# Review of minibinder substitutions against a TIGR01777 family protein

The target is a TIGR01777 family protein from Gammaproteobacteria.

Target sequence: MNYLITGGTGLIGSATCQQLQAAGHTVMVLSRNRDKVYQRCGLSVVAITDLNEIGHAEQVDIVINLAGAPVADARWSKHRKKELEQSRIALTESLVDWIAQRDKKPSSLISGSAVGWYGDQGDTILTETSGYNDEYAHQLCERWEQAALKAQAYGVRVCIVRTGLVIANGGFLNRMLLPFKLGIGGRIADGKQYMPWIHHNDIVNLFIFLSKKPEAQGVFNGTAPAPATNAEFTQTLAEALHRPAVLPVPACVLKLALGEMSELLLGGQRALPAKAQQIGFEFLYTDLHNALTTTLKQA

Starting binder: MSLTELAEKLLKKYGNNPEARQAVQAAVYALSFIKPDDDPEDVLEEMEEIFEEAEKRPSKGDPKVLKILKEVFKEFLKQ

Predicted structure:
Amino acid sequence: MNYLITGGTGLIGSATCQQLQAAGHTVMVLSRNRDKVYQRCGLSVVAITDLNEIGHAEQVDIVINLAGAPVADARWSKHRKKELEQSRIALTESLVDWIAQRDKKPSSLISGSAVGWYGDQGDTILTETSGYNDEYAHQLCERWEQAALKAQAYGVRVCIVRTGLVIANGGFLNRMLLPFKLGIGGRIADGKQYMPWIHHNDIVNLFIFLSKKPEAQGVFNGTAPAPATNAEFTQTLAEALHRPAVLPVPACVLKLALGEMSELLLGGQRALPAKAQQIGFEFLYTDLHNALTTTLKQA
Amino acid sequence: MSLTELAEKLLKKYGNNPEARQAVQAAVYALSFIKPDDDPEDVLEEMEEIFEEAEKRPSKGDPKVLKILKEVFKEFLKQ
């Protein structure tokens, strides 16, 4: 099959490209940096910098849209919010416009989102039919999802993946390691907020699984089936690092330091992967301790 | 100076003072989310606005904690 991937140089995208190539698929990556595509995705990938480089007679069967700056990657200044929106919403709209203009349209679009769509919901169990709290993260993710869903008007099967906190050698986990290694890690506030985690291999496998599952459509939580509270996550990470984590981070200090972005760390989502499990997706990592220790050994 | 080196220096400076350790902790958490390609002047300006608002509301924090937070942010972002 012929895949077009956006965000192919990122954490999820590069591993997705590598797995699809190893399975014998043709992979094309849209990125501004061709050399980084080859470095991250391998030499057999076709690197393009513009969708117009894809000829009208060229077949693209499946689009996986992973482009976008990580939501929790930087503080939410006005500049950063514009960057988050441009890298996700505008790019996704351009991608759908390009799909609409194809003589032979892709069969499927598998597009990223995030558990931030739900906002902070306390300990309420969240499935793909649950409601939301109207926070900035929800607004960003909703616009991002709606941009991708417009492809349905052209007969394209659309899946949306609300990705949790990816446990990988990189990204969010690496940003959290330093306080623990310094011996000043600790639970955030009372630690009762849920951290809906997913192992890197499982989120990559989920995107590929949905791309090959023609009956799958709509929204899917990309989260492991056993979400952990922040207290559980903190304790498990501390044990994996053999470091103390006894200094709680007060909510007020975090709000002072991070401003509005503190909502991502003070809030939580008890999200379950209900639809993925219903259609037969099998998780490799359902135990947080195993997911963390395996990942940290690779680091 | 890396964030790690700065945090270690400040933790040694303040020993086991709980408020100082929490200030260093908060700063390390916040600074861990700054991207390498962010303009440090823009980040510092945003942080100074937050600190100015906190100072206008005396109930928002211990002056020692605010002082340490400002020191950590300024030292790291001017590197």
């Amino acid at each position: 099959m012929n895949y077009l991937i956006t965000g192919g140089t990122g954490l999820i995208g590069s591993a997705t490209c590598q797995q699809l190539q190893a399975a014998g698929h043709t992979v094309m990556v849209l990125s501004r940096n061709r050399d980084k595509v080859y470095q991250r995705c391998g030499l057999s990938v076709v690197a393009i910098t513009d969708l117009n480089e894809i000829g009208h007679a060229e077949q693209v069967d499946i689009v996986i849209n992973l482009a976008g700056a990580p939501v929790a990657d930087a503080r939410w200044s006005k500049h950063r919010k514009k960057e988050l929106e441009q890298s996700r919403i505008a790019l996704t709209e351009s991608l759908v416009d390009w799909i609409a203009q194809r003589d032979k349209k892709p069969s499927s679009l598998i597009s990223g989102s995030a558990v931030g769509w739900y906002g902070d919901q306390g300990d309420t169990i969240l499935t793909e039919t649950s409601g939301y709290n109207d926070e900035y993260a929800h607004q960003l993710c909703e616009r991002w999802e709606q941009a991708a869903l417009k492809a349905q008007a052209y007969g394209v099967r659309v899946c949306i993946v609300r990705t949790g906190l990816v446990i990988a050698n990189g990204g969010f986990l690496n940003r959290m390691l330093l306080p623990f290694k310094l011996g000043i890690g600790g639970r955030i506030a009372d630690g009762k907020q849920y951290m809906p985690w997913i192992h890197h291999n499982d989120i990559v496998n989920l995107f590929i699984f949905l791309s090959k599952k023609p009956e799958a459509q709509g929204v899917f939580n990309g989260t492991a089936p056993a979400p952990a509270t922040n207290a559980e996550f903190t304790q498990t990470l501390a044990e994996a690092l053999h470091r103390p984590a006894v200094l709680p981070v007060p909510a007020c200090v975090l709000k002072l330091a991070l401003g509005e972005m503190s909502e991502l760390l003070l809030g939580g989502q008890r999200a379950l992967p209900a639809k993925a499990q219903q259609i037969g997706f099998e998780f490799l990592y359902t135990d947080l301790h195993n997911a963390l220790t395996t990942t940290l050994k690779q680091a | 100076m890396s964030l790690t080196e700065l945090a270690e220096k400040l933790l040694k400076k303040y020993g086991n003072n709980p408020e100082a350790r929490q200030a260093v902790q908060a700063a390390v958490y916040a600074l861990s989310f700054i991207k390498p390609d962010d303009d440090p002047e823009d980040v510092l300006e945003e942080m100074e606005e937050i600190f100015e608002e906190a100072e206008k509301r005396p109930s928002k924090g211990d002056p020692k904690v605010l002082k340490i937070l400002k020191e950590v942010f300024k030292e790291f972002l001017k590197q």

All structures and effects on binding described here are computed from a model of the interface, and none is measured.

1. E46D shortens an acidic side chain in the binder's third helix, where Glu46 hydrogen-bonds to the target's Ser77. The mutant is predicted to bind about as well as the starting design, which remains the incumbent. Asp46 loses the serine and only grazes the target's Arg75, suggesting that this hydrogen bond contributes little.

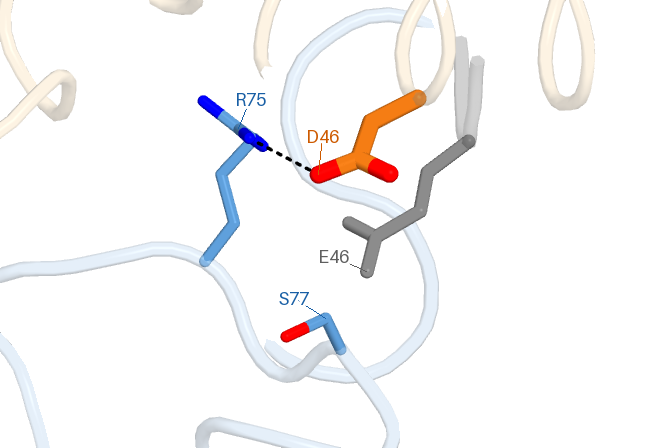
E46D beside target Arg75 and Ser77, with the old side chain in gray, the new one in orange and target residues in blue. These views use one predicted model apiece and draw its polar contacts as dashes; the text counts only contacts that most of the models share.

2. T4W, E8L and S32K come together. In the binder's first helix, Thr4 and Glu8 rest on the target's Leu178 and Leu182, respectively, while Ser32 in the second helix hydrogen-bonds through its backbone to the target's Arg175. The mutant is predicted to bind worse and is dropped. No reliable pose emerges. Tryptophan may be too bulky, or lysine may repel the arginine, but the effects cannot be separated.

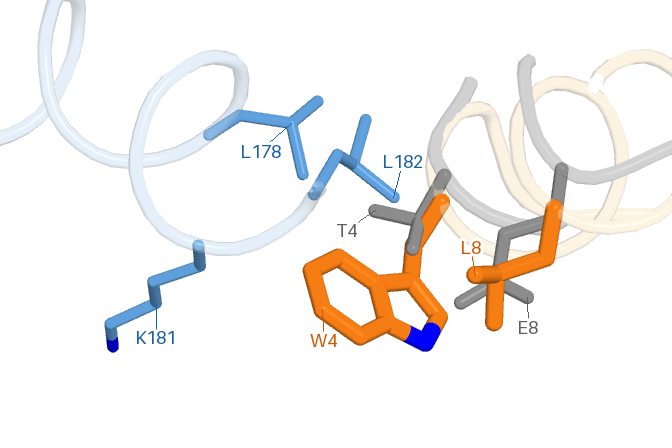
T4W and E8L with target Leu178, Lys181 and Leu182.

3. This mutant combines Q25I, K35P and E46D. The binder's Gln25, in the second helix, hydrogen-bonds to the target backbone at Ile184 and Leu247. Its loop residue Lys35 touches the target's Asp73, forms a salt bridge with Glu83 and lies near the like-charged Arg80, and Glu46 bonds to the target's Ser77. Predicted binding is essentially unchanged, so the incumbent stays. Ile25 meets the target's Val249 and Val253, Pro35 lies against Asp73 and Ala74, and Asp46 this time keeps the bond to Ser77. New nonpolar contact may offset the lost polar interactions.

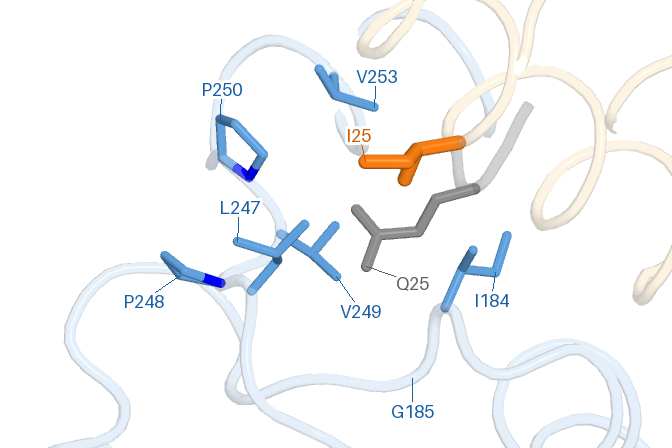
Q25I among target Ile184, Gly185, Leu247 to Pro250 and Val253.

4. T4E and I34M alter the binder's Thr4, which leans on the target's Leu178, and the loop residue Ile34, which only brushes the target's Asp73 and Arg175. The pair is predicted to bind better and becomes the incumbent. Glu4 keeps the leucine contact, and Met34 makes a backbone hydrogen bond to Arg175. The binder's Phe33 also reaches the target's Leu258, and Glu46 trades its bond to Ser77 for a salt bridge with Arg75. A better-seated binder loop could explain the gain, though neither substitution is tested alone.

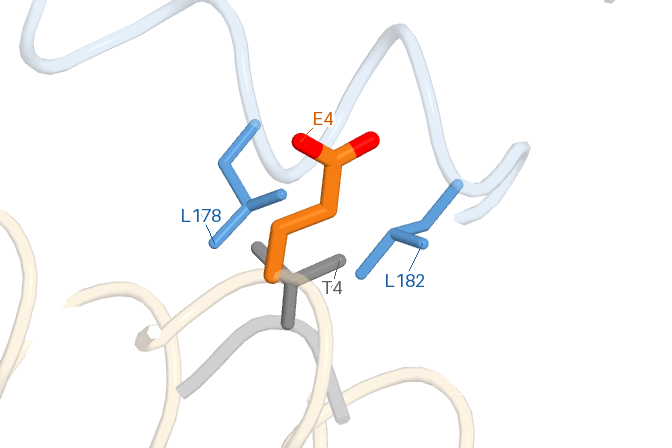
T4E next to target Leu178 and Leu182.

5. Q25F, Y29D and A30M all fall in the binder's second helix. Gln25 bonds to the backbone of the target's Ile184 and touches Val249, Tyr29 covers the target's Pro179 and Val249, and Ala30 meets its Ala257. This combination is predicted to bind worse, and the incumbent stands. The pose shifts, with Phe25 taking over Pro179 and Val249, Met30 staying on Ala257, and Asp29 making little contact. The binder's Ser32 loses its bond to Arg175. Putting a charge in place of a ring on this hydrophobic surface is a plausible cost, although the larger neighbors may contribute.

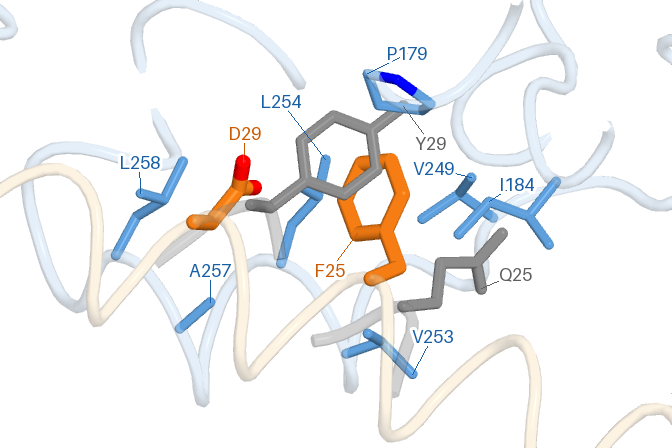
Q25F and Y29D with target Pro179, Ile184, Val249, Val253, Leu254, Ala257 and Leu258.

6. L11N and F33D make hydrophobic binder residues polar. Leu11, in the first helix, touches the target's Ile184. Phe33, at the end of the second, sits among the target's Asp73, Phe172, Arg175, Met176, Leu258 and Met261. Predicted binding is far worse, and both substitutions are discarded. The model cannot place the binder with confidence. Aspartate would leave the largely nonpolar pocket unfilled and bring a like charge near Asp73, making F33D the likelier cause, though L11N is not ruled out.

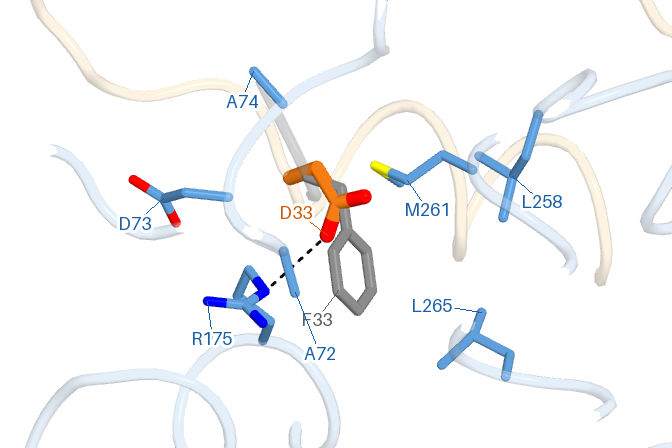
F33D with target Ala72, Asp73, Ala74, Arg175, Leu258, Met261 and Leu265.

7. Q25F returns, now with A26V and V43Q. The binder's Gln25 contacts the target's Ile184 and Val249, its neighbor Ala26 skims the target's Val253, Leu256 and Ala257, and Val43 in the third helix rests against the target's Arg75. The mutant is predicted to bind far worse and is set aside. With no dependable pose, the contacts offer no explanation. One possibility is that enlarging positions 25 and 26 together crowds the second helix off the target.

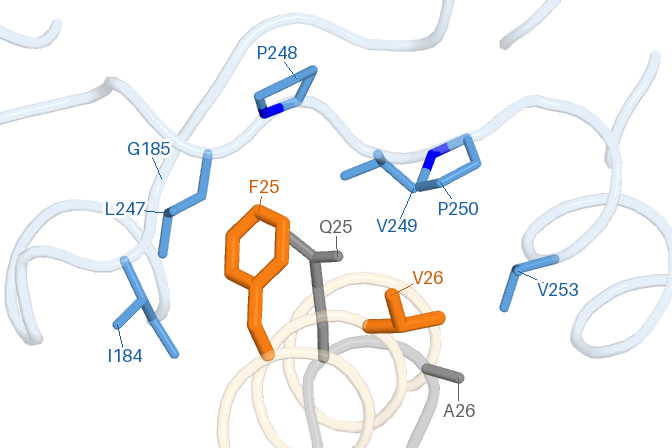
Q25F and A26V near target Ile184, Gly185, Leu247 to Pro250 and Val253.

8. L3F introduces a ring near the start of the binder's first helix, where Leu3 touches the target's Leu178. The mutant is predicted to bind worse, so leucine stays. Phe3 still meets Leu178, but farther away the binder's Phe33 loses the target's Leu258 and Met261. The larger side chain may nudge the binder enough to loosen that pocket, a cost that the new contacts at Ala26 and Tyr29 apparently do not repay.

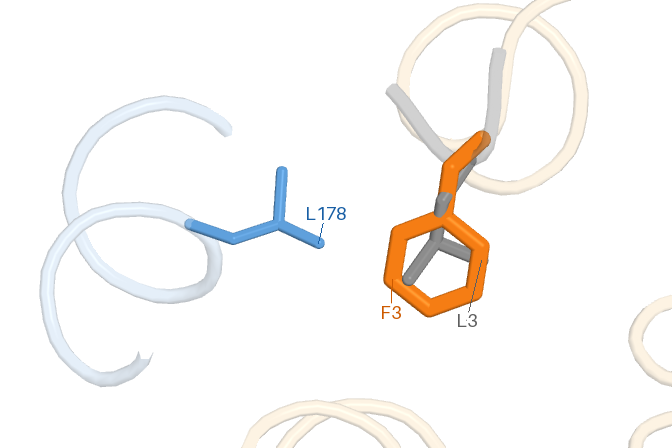
L3F beside target Leu178.

9. Q25T shortens the binder's Gln25, which lies against the target's Ile184 and Val249 and bonds to the backbone of the former. Predicted to bind better, this mutant becomes the incumbent. Thr25 gives up the hydrogen bond and nestles against the target's Val249 and Val253, while the binder's Arg21 gains contact with Leu247. A compact, branched side chain seems to suit these valines. That fits the tolerance of isoleucine and the poorer predictions with phenylalanine, although those mutants carry other substitutions.

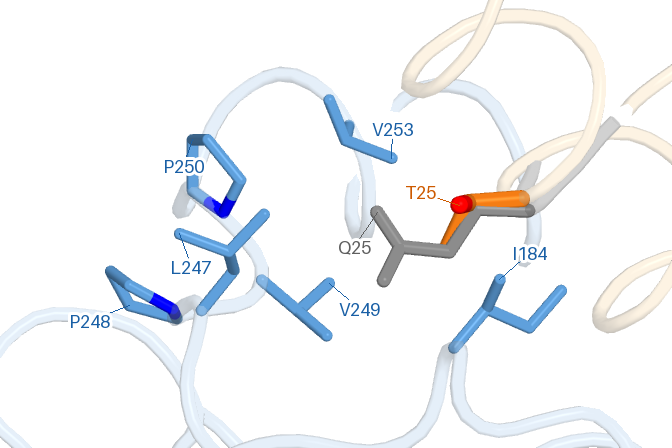
Q25T with target Ile184, Leu247 to Pro250 and Val253.

10. Q22L, K35P and K70R are tried together. The binder's Gln22, in the second helix, touches the target's Val253, and Lys35 lies against the target's Ala74 and the like-charged Arg80. Lys70, in the fourth helix, has no stable contact. The result is predicted to bind far worse and is not kept. Leu22 moves to the target's Pro250, Pro35 retains only Ala74, and Arg70 remains unengaged. The binder's Thr25, Ala26 and Val28 also lose hydrophobic contacts, suggesting a less snug second helix.

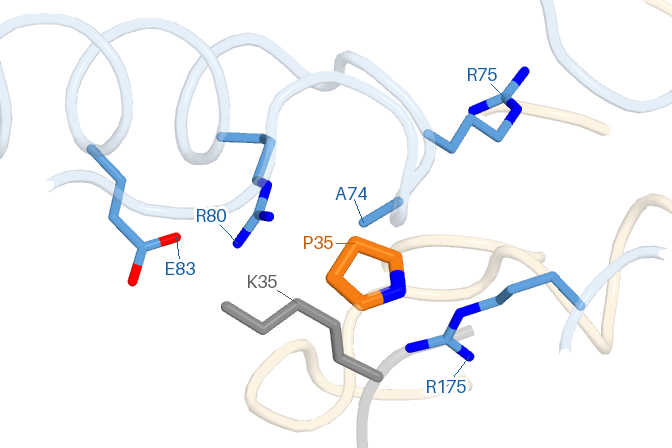
K35P with target Ala74, Arg75, Arg80, Glu83 and Arg175.

11. K35P now comes alone, replacing the binder's lysine beside the target's Ala74 and Arg80. It is predicted to bind far worse, leaving the incumbent in place. Pro35 touches the target's Asp73 and Ala74, the pose shifts, and the binder's Ala7, Arg21 and Gln22 lose contacts. This substitution could therefore account for much of the loss in mutant 10. Yet proline makes the same contacts in mutant 3 with no net penalty, so they do not explain the outcome. Its rigid backbone may be acceptable only in some sequence contexts.

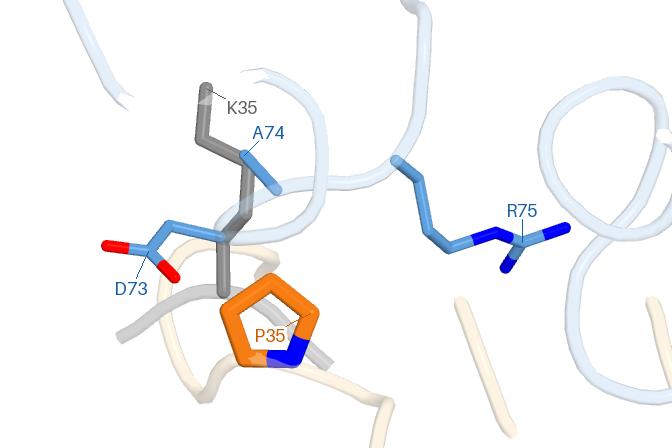
K35P near target Asp73, Ala74 and Arg75, with the old binder laid onto the new pose.

12. L31Y enlarges Leu31, a residue in the binder's second helix with no consistent target contact. The mutant is predicted to bind about the same, and the incumbent holds. Tyr31 reaches the target's Leu178, but the binder's Glu4 and Glu8 let go of Leu178 and Leu182. The ring seems to redistribute contact over this patch with no net benefit.

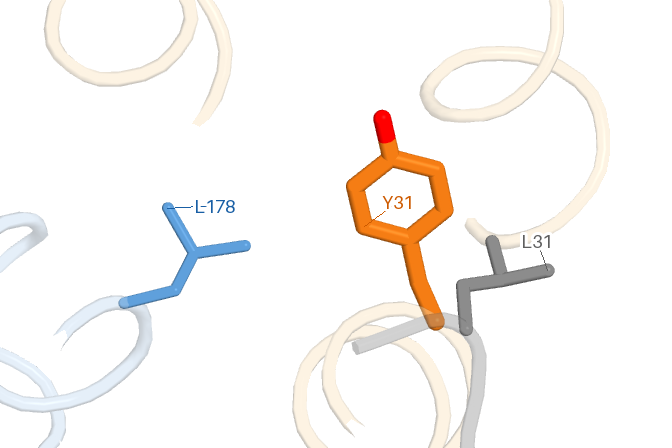
L31Y next to target Leu178.

13. L11Y, M47Q and L69Q span three binder helices. Leu11 touches the target's Ile184, while Met47 in the third helix and Leu69 in the fourth both rest on the target's Leu256. The trio is predicted to bind better and is carried forward. Tyr11 covers Leu182 as well as Ile184. Gln47 hydrogen-bonds to the target's Arg75 and the backbone of Ala257, and Gln69 to the backbone of Val253 and Ala257. Glutamine amides can satisfy exposed backbone groups near a helix end, which may explain the gain, but the tyrosine's share is unknown.

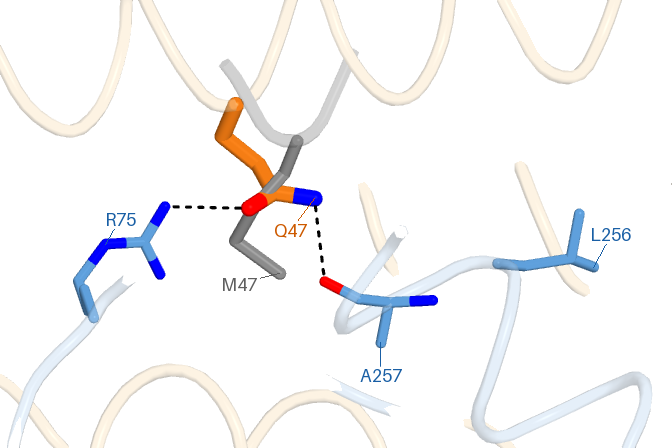
M47Q with target Arg75, Leu256 and Ala257, the old binder laid onto the new pose.

14. A26G removes the methyl group of the binder's Ala26, which presses on the target's Val253 and Leu254. This mutant is predicted to bind better and replaces the incumbent. Gly26 makes only faint contact there. The binder's Phe33 gives up Asp73, Ala74 and a backbone bond to Arg75 but gains Leu258, and Glu46 forms salt bridges with the target's Arg75 and Arg80. Glycine usually destabilizes a helix, but here the extra room may let the binder settle more favorably, consistent with the suspected crowding by valine in mutant 7.

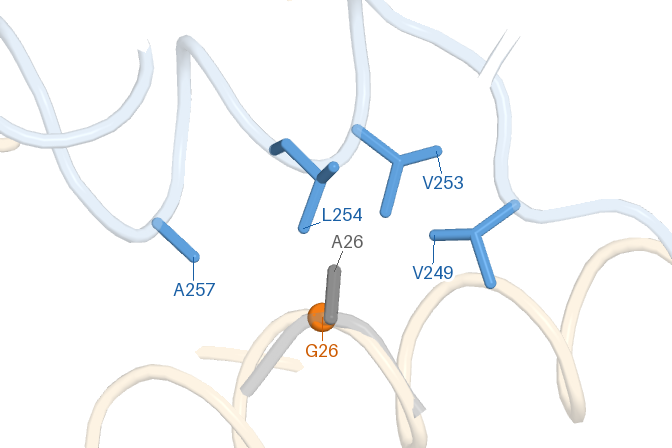
A26G with target Val249, Val253, Leu254 and Ala257.

The best design overall is mutant 14, which carries T4E, L11Y, Q25T, A26G, I34M, M47Q and L69Q. It is predicted to bind far better than the starting design, with a confidently modelled interface.

Final binder: MSLEELAEKLYKKYGNNPEARQAVTGAVYALSFMKPDDDPEDVLEEQEEIFEEAEKRPSKGDPKVLKIQKEVFKEFLKQ

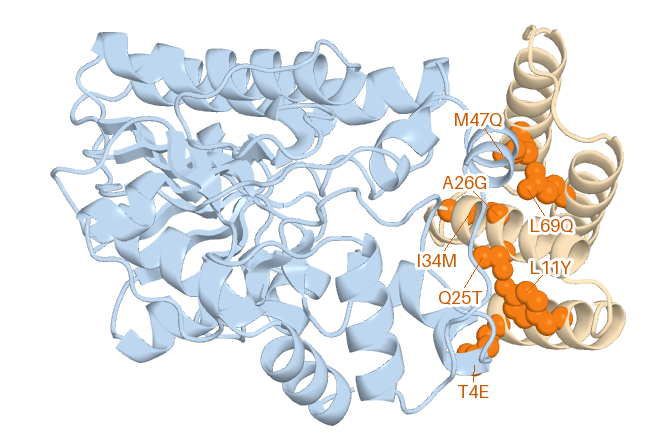
The final complex, with the target in pale blue, the binder in pale orange and the side chains that differ from the start as orange spheres.

The predictions favor a binder whose second helix fits closely into the target's hydrophobic surface. That means compact Thr25 against the target's Val249, minimal bulk at position 26, Tyr29 over the target's Met176 and Pro179, and Phe33 in the pocket lined by Arg175, Leu258 and Met261. Support for those aromatic residues comes from their contacts and from combined substitutions. On one flank, the binder's Leu3 and Tyr11 cover the target's Leu178, Leu182 and Ile184. On the other, the favored design places acidic Glu46 by the target's Arg75 and Arg80, and glutamines at 47 and 69 against the backbone around Ala257.

The predictions argue against phenylalanine at binder position 3 and, once the other favored substitutions begin to accumulate, proline at 35. Less directly, they disfavor a large ring at 25, added bulk at 26 and aspartate at 29 or 33.